# Changing a nanobody against the chaperone modulator CbpM

The target is the chaperone modulator CbpM from Actinomycetes.

Target sequence: MTSRYLPVRRPRRLLSQEEFARRSGVHPDLVRRFVALGLVRASRSGDGALWFAPGQLMSVARIERLRSGLSLNYAALGLVVELLDRIQALEIALHRQQRAALNRIEPSRTERHDTDGVRSL

Starting nanobody, numbered sequentially along the chain: EVQLVESGGGLVQPGGSLRLSCAASGYTRSIILMGWYRQAPGKGREFVAAITRGGKTAYADSVKGRFTISRDNSKNTVYLQMNSLRAEDTAVYYCAALVLTGDVTQYWGQGTQVTVSS

Folding the sequences together gives this model.
Amino acid sequence: MTSRYLPVRRPRRLLSQEEFARRSGVHPDLVRRFVALGLVRASRSGDGALWFAPGQLMSVARIERLRSGLSLNYAALGLVVELLDRIQALEIALHRQQRAALNRIEPSRTERHDTDGVRSL
Amino acid sequence: EVQLVESGGGLVQPGGSLRLSCAASGYTRSIILMGWYRQAPGKGREFVAAITRGGKTAYADSVKGRFTISRDNSKNTVYLQMNSLRAEDTAVYYCAALVLTGDVTQYWGQGTQVTVSS
Repeated sequence: MTSRYLPVRRPRRLLSQEEFARRSGVHPDLVRRFVALGLVRASRSGDGALWFAPGQLMSVARIERLRSGLSLNYAALGLVVELLDRIQALEIALHRQQRAALNRIEPSRTERHDTDGVRSL
Repeated sequence: EVQLVESGGGLVQPGGSLRLSCAASGYTRSIILMGWYRQAPGKGREFVAAITRGGKTAYADSVKGRFTISRDNSKNTVYLQMNSLRAEDTAVYYCAALVLTGDVTQYWGQGTQVTVSS
């Protein structure tokens, strides 16, 4: 669960818990449970209210598709989503290490070499 | 290909215990989760318990506190210890493995019958 302080007034680019529930098609109490289980990310304002980026609506759609397809409860689904996200993060990190290794073999791509010294002389 | 073989089912009185085993074989490196589902007559299949390779577990609310899932990583085997059994636990219990090779795919065992009856 990620928390940070937000303005007291409604943020323009974030959905309230009720708006998020309405748009995702689930009850507001279930939305709160999703945040507690790490299935959806929310920002917390100073008064404790939860605010959701609209992109988190895609997370709810994925949760319901996986839950239906795998016949899991939400606690078990939290384990699956955590594992899938961790695998993706590791694949991204491995790809970056492979690109960094290629850049050490071909060093000219990561820094523009200034040739002014050769010509000034 | 993953193959799953269950064992340990049987008939037991209410309040009794059983221990189910599930051995995985074949291409087991891509298994991300192993667990148990059950299906009672006339009902849909329901989730019971799951365990990750690292030992994190999840349980259905109906079995939490009574059932314990565990694994032996050296044998690719998971166990379900079922205590304080009730008539409503009567079902065919299926071992399942979630495999990631692109998409998530489930593999199933053939099932083992658990009957809780006086």

All structures and binding effects here are predictions from computer-built interfaces, not measurements.

## The ends of CDR2 and CDR3

Trial 1. Does the Tyr59→Ser variant show enhanced affinity over the starting nanobody?

Prediction: No, comparable. The binder's Tyr59, in CDR2, hydrogen-bonds to the target's Asn73 through its backbone, and serine does the same. A backbone bond needs no particular side chain, which probably explains the tolerance. The starting design remains the parent sequence, the one on which the next change is made.

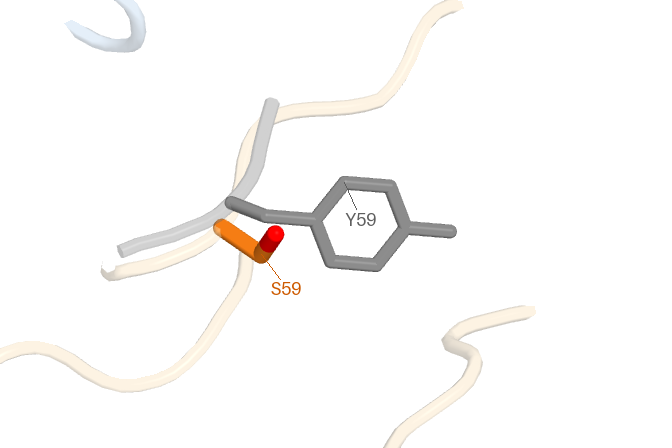
Tyr59→Ser, with the old side chain gray and the new one orange; target residues, blue in these close-ups, are too distant to appear here. Dashes in these pictures mark polar contacts in a single prediction; only those that persist from model to model count as bonds in the text.

Trial 2. Does Gln106→Arg render the binder less effective at binding the target?

Prediction: No, more effective. Gln106, in CDR3, rests against the target's Leu70. Arginine keeps that contact and adds hydrogen bonds to the backbone of the target's Gly69 and Leu70. Its long side chain ends in several hydrogen-bond donors, which likely suit carbonyl oxygens exposed at the end of this helix. Arg106 joins the parent sequence.

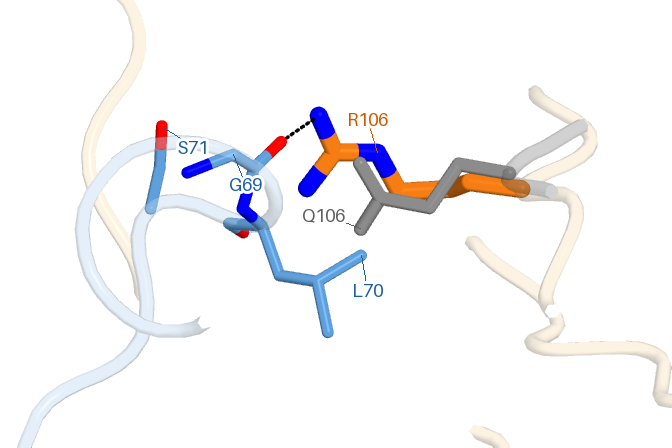
Gln106→Arg beside the target's Gly69, Leu70 and Ser71.

## The three loops and the target's nonpolar face

Trial 3. If we make Ile32→Val/Lys56→Pro, do we lose affinity?

Prediction: Yes, affinity falls sharply, and the model cannot place the binder reliably. Ile32 in CDR1 only grazes the target's Leu83, Leu84 and Ile87, while Lys56 in CDR2 lies against Leu79 and forms a salt bridge with Glu82. Proline cannot supply that charge and restricts the backbone, though either change could be responsible. Neither is kept.

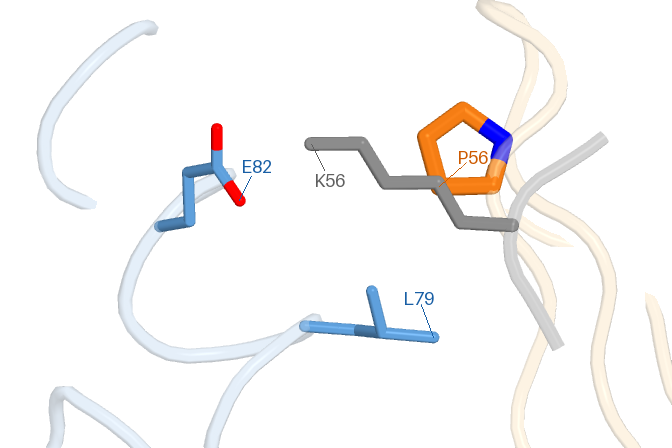
Lys56→Pro with the target's Leu79 and Glu82.

Trial 4. Does Leu33→Ile/Leu100→Ile strengthen binding to the target?

Prediction: No, binding gets much weaker, with no dependable docked structure. In the parent sequence, Leu33 of CDR1 meets the target's Leu79, and Leu100 of CDR3 meets Leu84 and Ile87. Isoleucine is similarly greasy but branches closer to the backbone, so shape may matter at one or both sites. Both leucines stay.

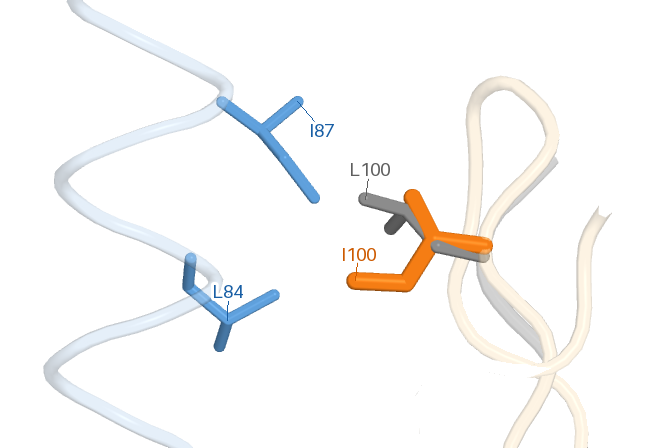
Leu100→Ile, overlaid on the parent sequence's pose, with the target's Leu84 and Ile87.

Trial 5. Could Ile32→Val/Arg106→Leu weaken the interaction with the target?

Prediction: Yes, it likely weakens it greatly, and the binder's position becomes uncertain. A leucine side chain cannot make Arg106's hydrogen bonds to the target's Gly69 and Leu70. However, valine also shortens the lightly touching Ile32, as in trial 3, so the blame cannot be assigned. The pair is dropped.

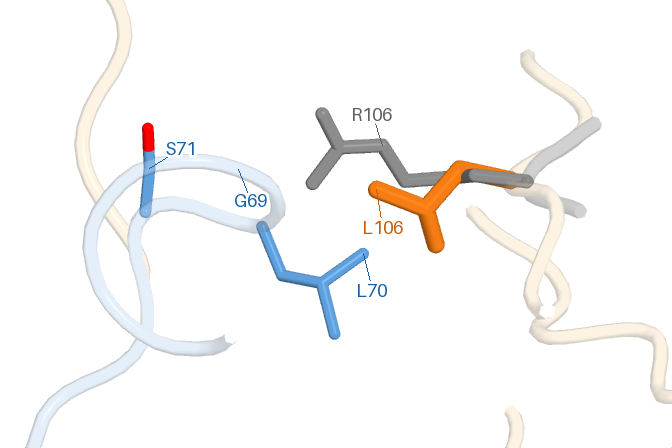
Arg106→Leu near the target's Gly69, Leu70 and Ser71.

## CDR3 around the target's Leu70 and Leu84, with CDR1 and CDR2 neighbours

Trial 6. Does the Thr57→Tyr/Leu98→Ile variant show enhanced affinity over the parent sequence?

Prediction: Yes, enhanced. In CDR3, Leu98 contacts the target's Leu70, and isoleucine reaches Leu72 as well. Position 57 in CDR2 just brushes the target's Leu79 with either side chain. A better nonpolar fit at 98 is plausible, but the tyrosine may also contribute. Both changes enter the parent sequence.

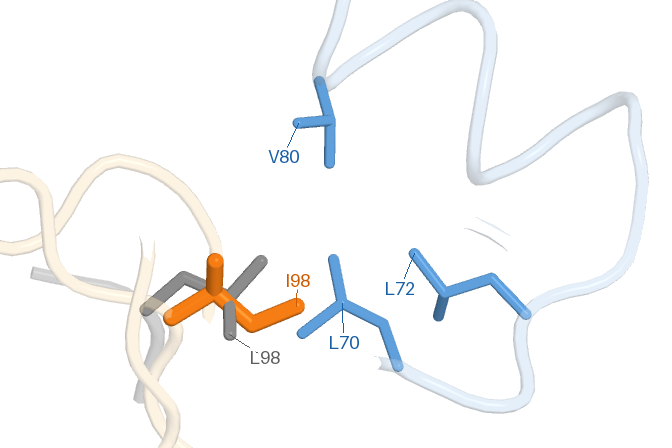
Leu98→Ile among the target's Leu70, Leu72 and Val80.

Trial 7. Does Ile98→Pro/Asp103→Asn render the binder less effective at binding the target?

Prediction: Yes, far less effective. Proline at 98 holds the target's Leu70 but loses Leu72, and CDR3 position 103 has no lasting contact before or after. Elsewhere, the binder's Leu33 leaves Leu79 and its Val104 leaves Leu84, while framework Tyr37 gains contact with Leu70. Such scattered effects suggest a shifted fit, perhaps from proline's rigid backbone. The parent sequence stands.

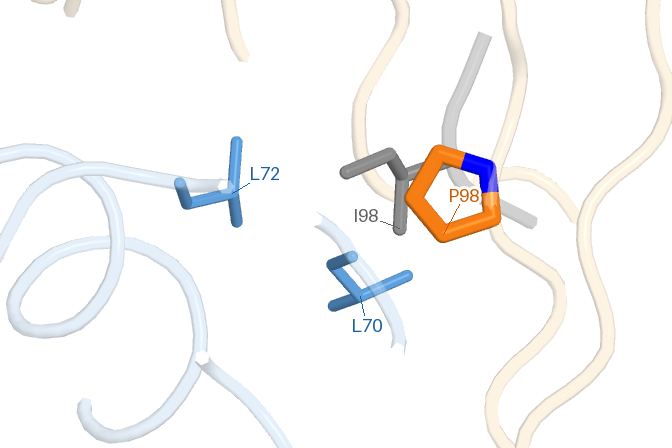
Ile98→Pro with the target's Leu70 and Leu72.

Trial 8. If we make Tyr57→Val/Val104→Trp, do we lose affinity?

Prediction: Yes, a great deal. Val104 in CDR3 nestles against the target's Leu66, Leu70 and Leu84, and tryptophan trades Leu70 for Val80. The binder's Thr52 also loses Leu83, and its Leu100 loses Leu84 and Ile87. Position 57 still only skims Leu79. The bulky ring may prop the surfaces apart, though it is not tested alone. Neither change survives.

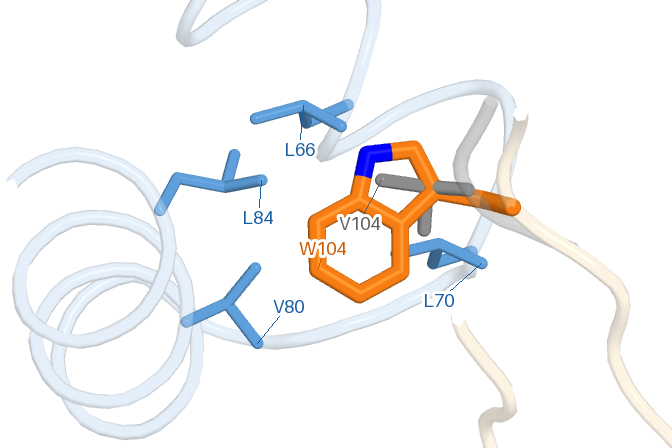
Val104→Trp among the target's Leu66, Leu70, Val80 and Leu84.

Trial 9. Does Leu33→Tyr/Leu100→Phe strengthen binding to the target?

Prediction: No, binding gets much weaker. Tyrosine at 33 contacts the target's Leu72 and Val80 instead of Leu79, while phenylalanine at 100 retains Leu84 and Ile87. Both rings find nonpolar partners, so the contacts alone do not explain the size of the drop. The parent sequence keeps its leucines.

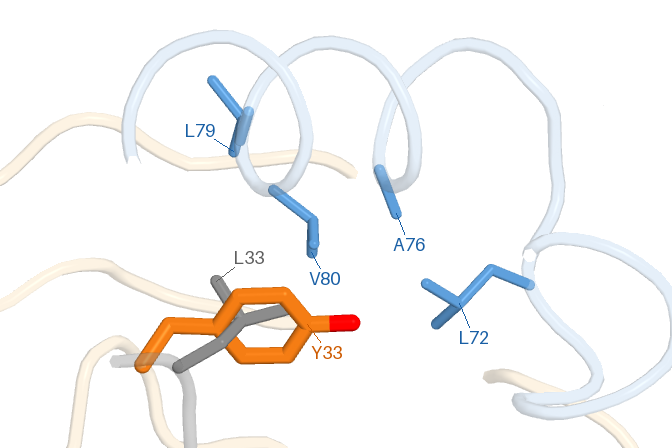
Leu33→Tyr with the target's Leu72, Ala76, Leu79 and Val80.

Trial 10. Could Ile32→Pro/Val104→Ser weaken the interaction with the target?

Prediction: Yes, it likely weakens it severely, and no trustworthy complex emerges. Small, polar serine seems a poor substitute for Val104 against the target's Leu66, Leu70 and Leu84. Proline could also reshape CDR1, where Ile32 lightly touches the target's Val80, Leu83, Leu84 and Ile87. Both changes are discarded.

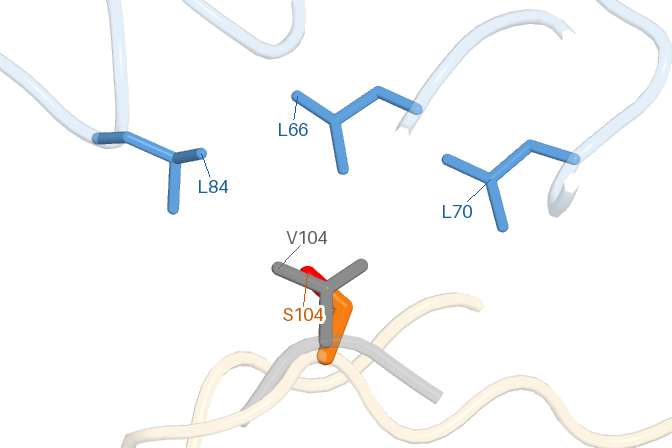
Val104→Ser, superimposed on the parent sequence's pose, with the target's Leu66, Leu70 and Leu84.

Trial 11. Does the Ile98→Leu/Arg106→Gln variant show enhanced affinity over the parent sequence?

Prediction: No, diminished. These reversions leave Tyr57 as the only difference from the start. Leu98 keeps the target's Leu70 but exchanges Leu72 for Val80, and Gln106 merely grazes Gly69 and Leu70, without arginine's hydrogen bonds. The binder's Leu33 also loses Leu79. The result agrees with trial 2 on arginine but does not isolate position 98. Ile98 and Arg106 remain.

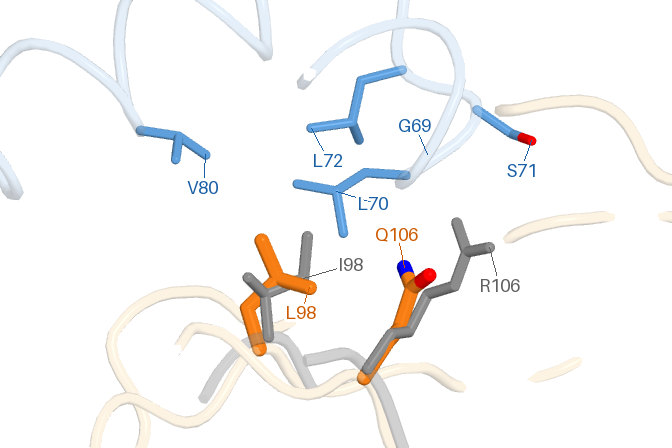
Arg106→Gln and Ile98→Leu with the target's Gly69, Leu70, Ser71, Leu72 and Val80.

## CDR1 and CDR2 along the target's helix, with partners in CDR3

Trial 12. Does Ile32→Phe/Lys56→Trp render the binder less effective at binding the target?

Prediction: Yes, much less effective, with no convincing binding arrangement. Tryptophan could in principle cover the target's Leu79, but it cannot replace Lys56's salt bridge to Glu82. Phenylalanine meanwhile adds bulk where Ile32 only skirts the helix. Either could do the damage, and neither is adopted.

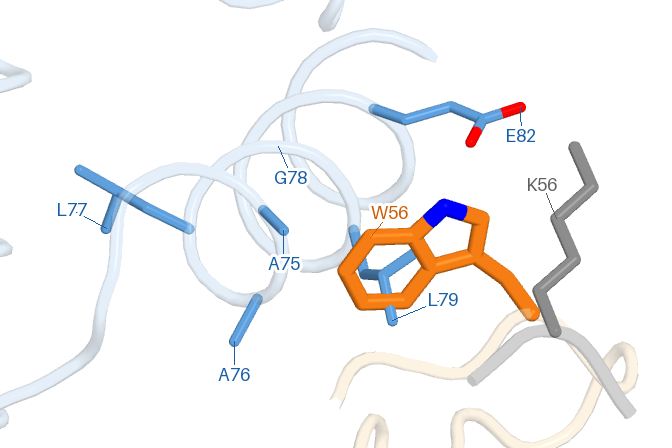
Lys56→Trp, placed on the parent sequence's pose, beside target residues Ala75 through Leu79 and Glu82.

Trial 13. If we make Ile32→Phe/Val104→Asp, do we lose affinity?

Prediction: Yes, affinity falls steeply, and the model settles on no reliable complex. Aspartate would put a charge where Val104 meets the target's Leu66, Leu70 and Leu84, and shielding a charge from water is costly. Phe32 also features in trial 12, however, so it may share the blame. The parent sequence is unchanged.

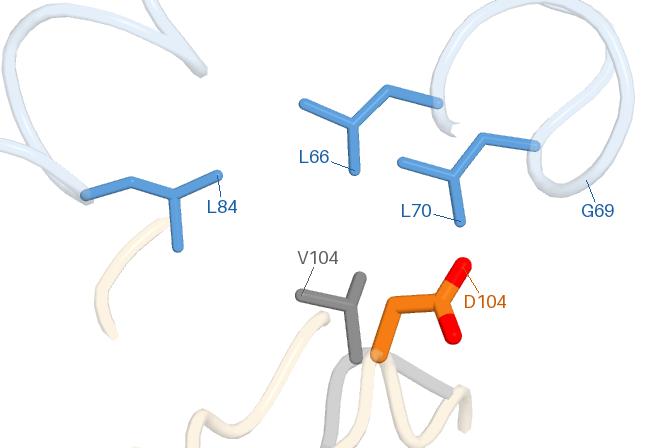
Val104→Asp with the target's Leu66, Gly69, Leu70 and Leu84.

Trial 14. Does Ile32→Tyr/Lys56→Tyr strengthen binding to the target?

Prediction: No, binding gets far weaker, and the docking is again uncertain. Tyrosine at 56 offers a hydroxyl but no positive charge for the target's Glu82, and at 32 it puts a ring in place of a glancing contact. Every Lys56 replacement so far comes with an Ile32 change, so the salt bridge's importance remains an inference. Both original residues stay.

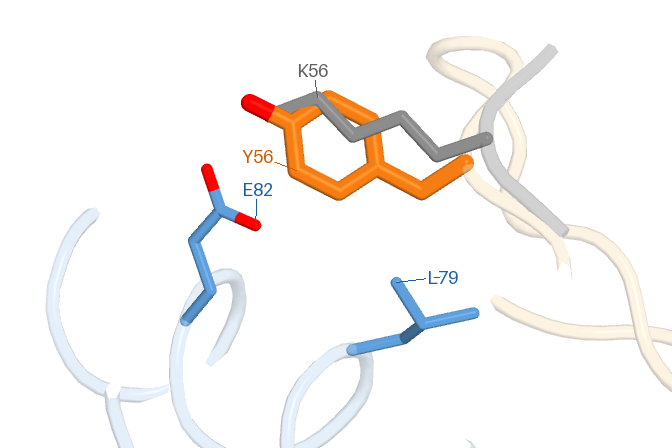
Lys56→Tyr, laid over the parent sequence's pose, with the target's Leu79 and Glu82.

Trial 15. Could Ala50→Tyr weaken the interaction with the target?

Prediction: Yes, it likely weakens it drastically, leaving no credible bound structure. Ala50 in CDR2 makes no consistent target contact, yet this single change suffices. The nearby binder residues Phe47 and Thr52 both touch the target, so a large ring may crowd the interface or disturb the nanobody itself. Alanine is retained.

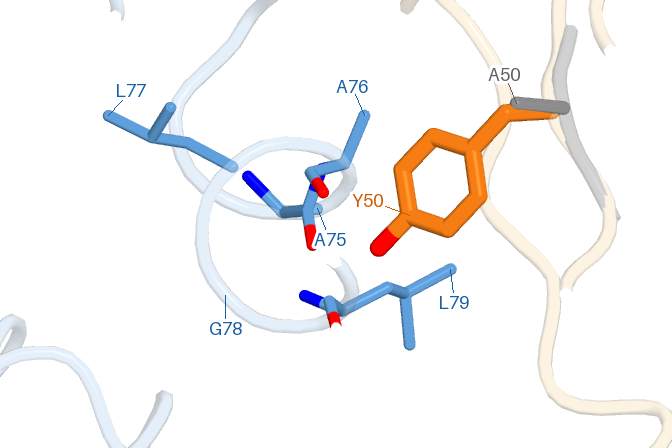
Ala50→Tyr, set onto the parent sequence's pose, beside target residues Ala75 through Leu79.

Trial 16. Does the Leu33→Asp/Asp103→Thr variant show enhanced affinity over the parent sequence?

Prediction: No, greatly diminished, and the binder cannot be placed with confidence. Leu33 sits against the target's Leu79, an unwelcoming neighbour for a carboxylate. Asp103 has no regular target contact, which makes position 33 the likelier cause, although an effect on CDR3's shape is possible. Neither change carries forward.

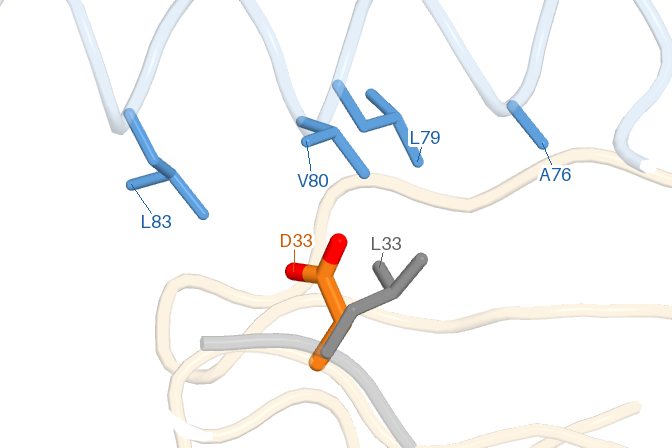
Leu33→Asp, overlaid on the parent sequence's pose, with the target's Ala76, Leu79, Val80 and Leu83.

## Along CDR3, and the backbone contact in CDR2

Trial 17. Does Leu100→Lys/Gly102→Ser render the binder less effective at binding the target?

Prediction: No, more effective. Lysine preserves leucine's contacts with the target's Leu84 and Ile87, probably through its flexible carbon chain, with the charged tip free to face water. Position 102 in CDR3 has no stable target contact either way, though serine might steady the loop. The binder's Ile32 now presses against Leu84. The credit cannot be divided, and both changes join the parent sequence.

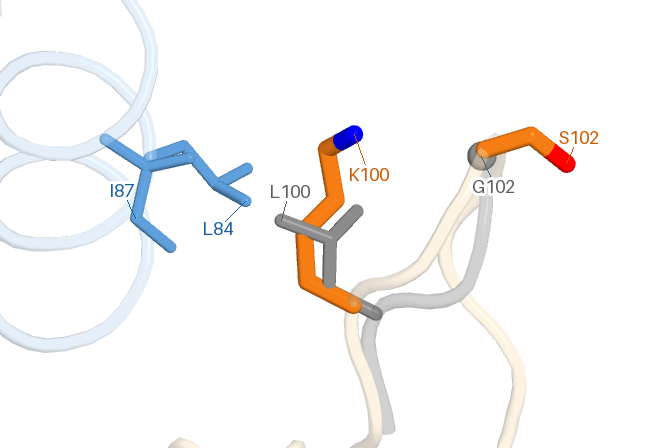
Leu100→Lys and Gly102→Ser with the target's Leu84 and Ile87.

Trial 18. If we make Tyr59→Met/Val104→Ile, do we lose affinity?

Prediction: No, affinity is kept at about the same level. Methionine maintains the backbone hydrogen bond to the target's Asn73, as serine does in trial 1. Isoleucine keeps valine's contacts with Leu70 and Leu84, although the binder's Ile32 loses its hold on Leu84. Position 104 apparently has room for one more carbon. With no clear predicted gain, the parent sequence stays as it is.

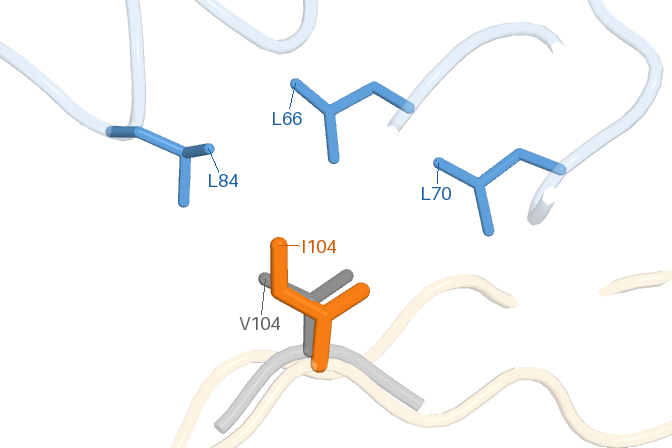
Val104→Ile among the target's Leu66, Leu70 and Leu84.

Trial 19. Does Ile98→Thr strengthen binding to the target?

Prediction: No, binding gets weaker. Both side chains touch the target's Leu70, so the contact partner does not explain the difference. Threonine branches like isoleucine but is smaller and carries a hydroxyl, which probably suits this greasy patch less well. Ile98 stays.

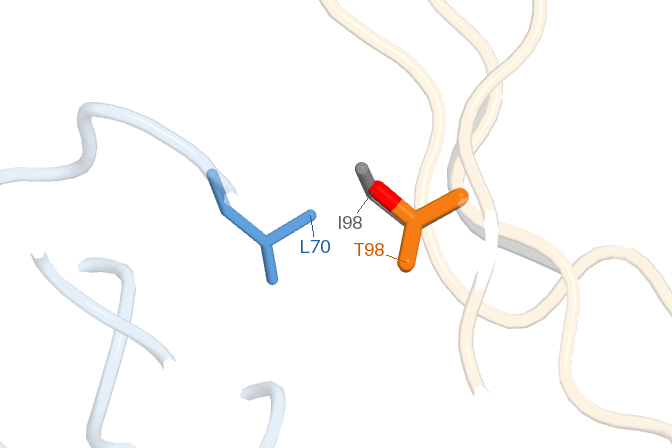
Ile98→Thr beside the target's Leu70.

## The whole interface

The best design comes from trial 17 and carries Thr57→Tyr/Leu98→Ile/Leu100→Lys/Gly102→Ser/Gln106→Arg. It is predicted to bind far better than the start, with moderate confidence in the modelled interface.

Final sequence: EVQLVESGGGLVQPGGSLRLSCAASGYTRSIILMGWYRQAPGKGREFVAAITRGGKYAYADSVKGRFTISRDNSKNTVYLQMNSLRAEDTAVYYCAAIVKTSDVTRYWGQGTQVTVSS

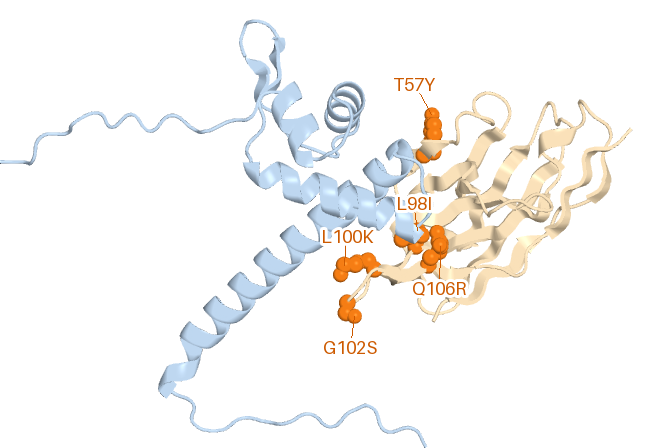
The final complex, with the target pale blue, the binder pale orange and the side chains that differ from the start shown as orange spheres.

The predictions favor a binder that covers CbpM's nonpolar face and adds polar bonds at its edges. Around the target's Leu70, they favor isoleucine at binder position 98, valine or isoleucine at 104, and arginine at 106 to bond with the backbone of Gly69 and Leu70. Framework Tyr37 also bonds to Leu70's backbone, and framework Phe47 covers Leu72, Asn73 and Ala76, though neither is varied here.

Along the target's helix, the favored design has Leu33 against Leu79 and Val80, Thr52 against Leu79 and Leu83, Ala58 against Ala75 and Ala76, and Ile32 against Leu84. Its Lys100, introduced with Ser102, lies across Leu84 and Ile87. Its Lys56 pairs with the target's Glu82, despite the like charge of Arg86 nearby. Position 59 reaches Asn73 through its backbone and accepts quite different side chains.

The predictions argue most directly against a bulky residue at binder position 50 and a small polar one at 98. With less certainty, because the changes come in pairs, they disfavor replacing Ile32, Leu33 or Lys56, putting proline at 98, isoleucine or phenylalanine at 100, or a large, polar or charged side chain at 104.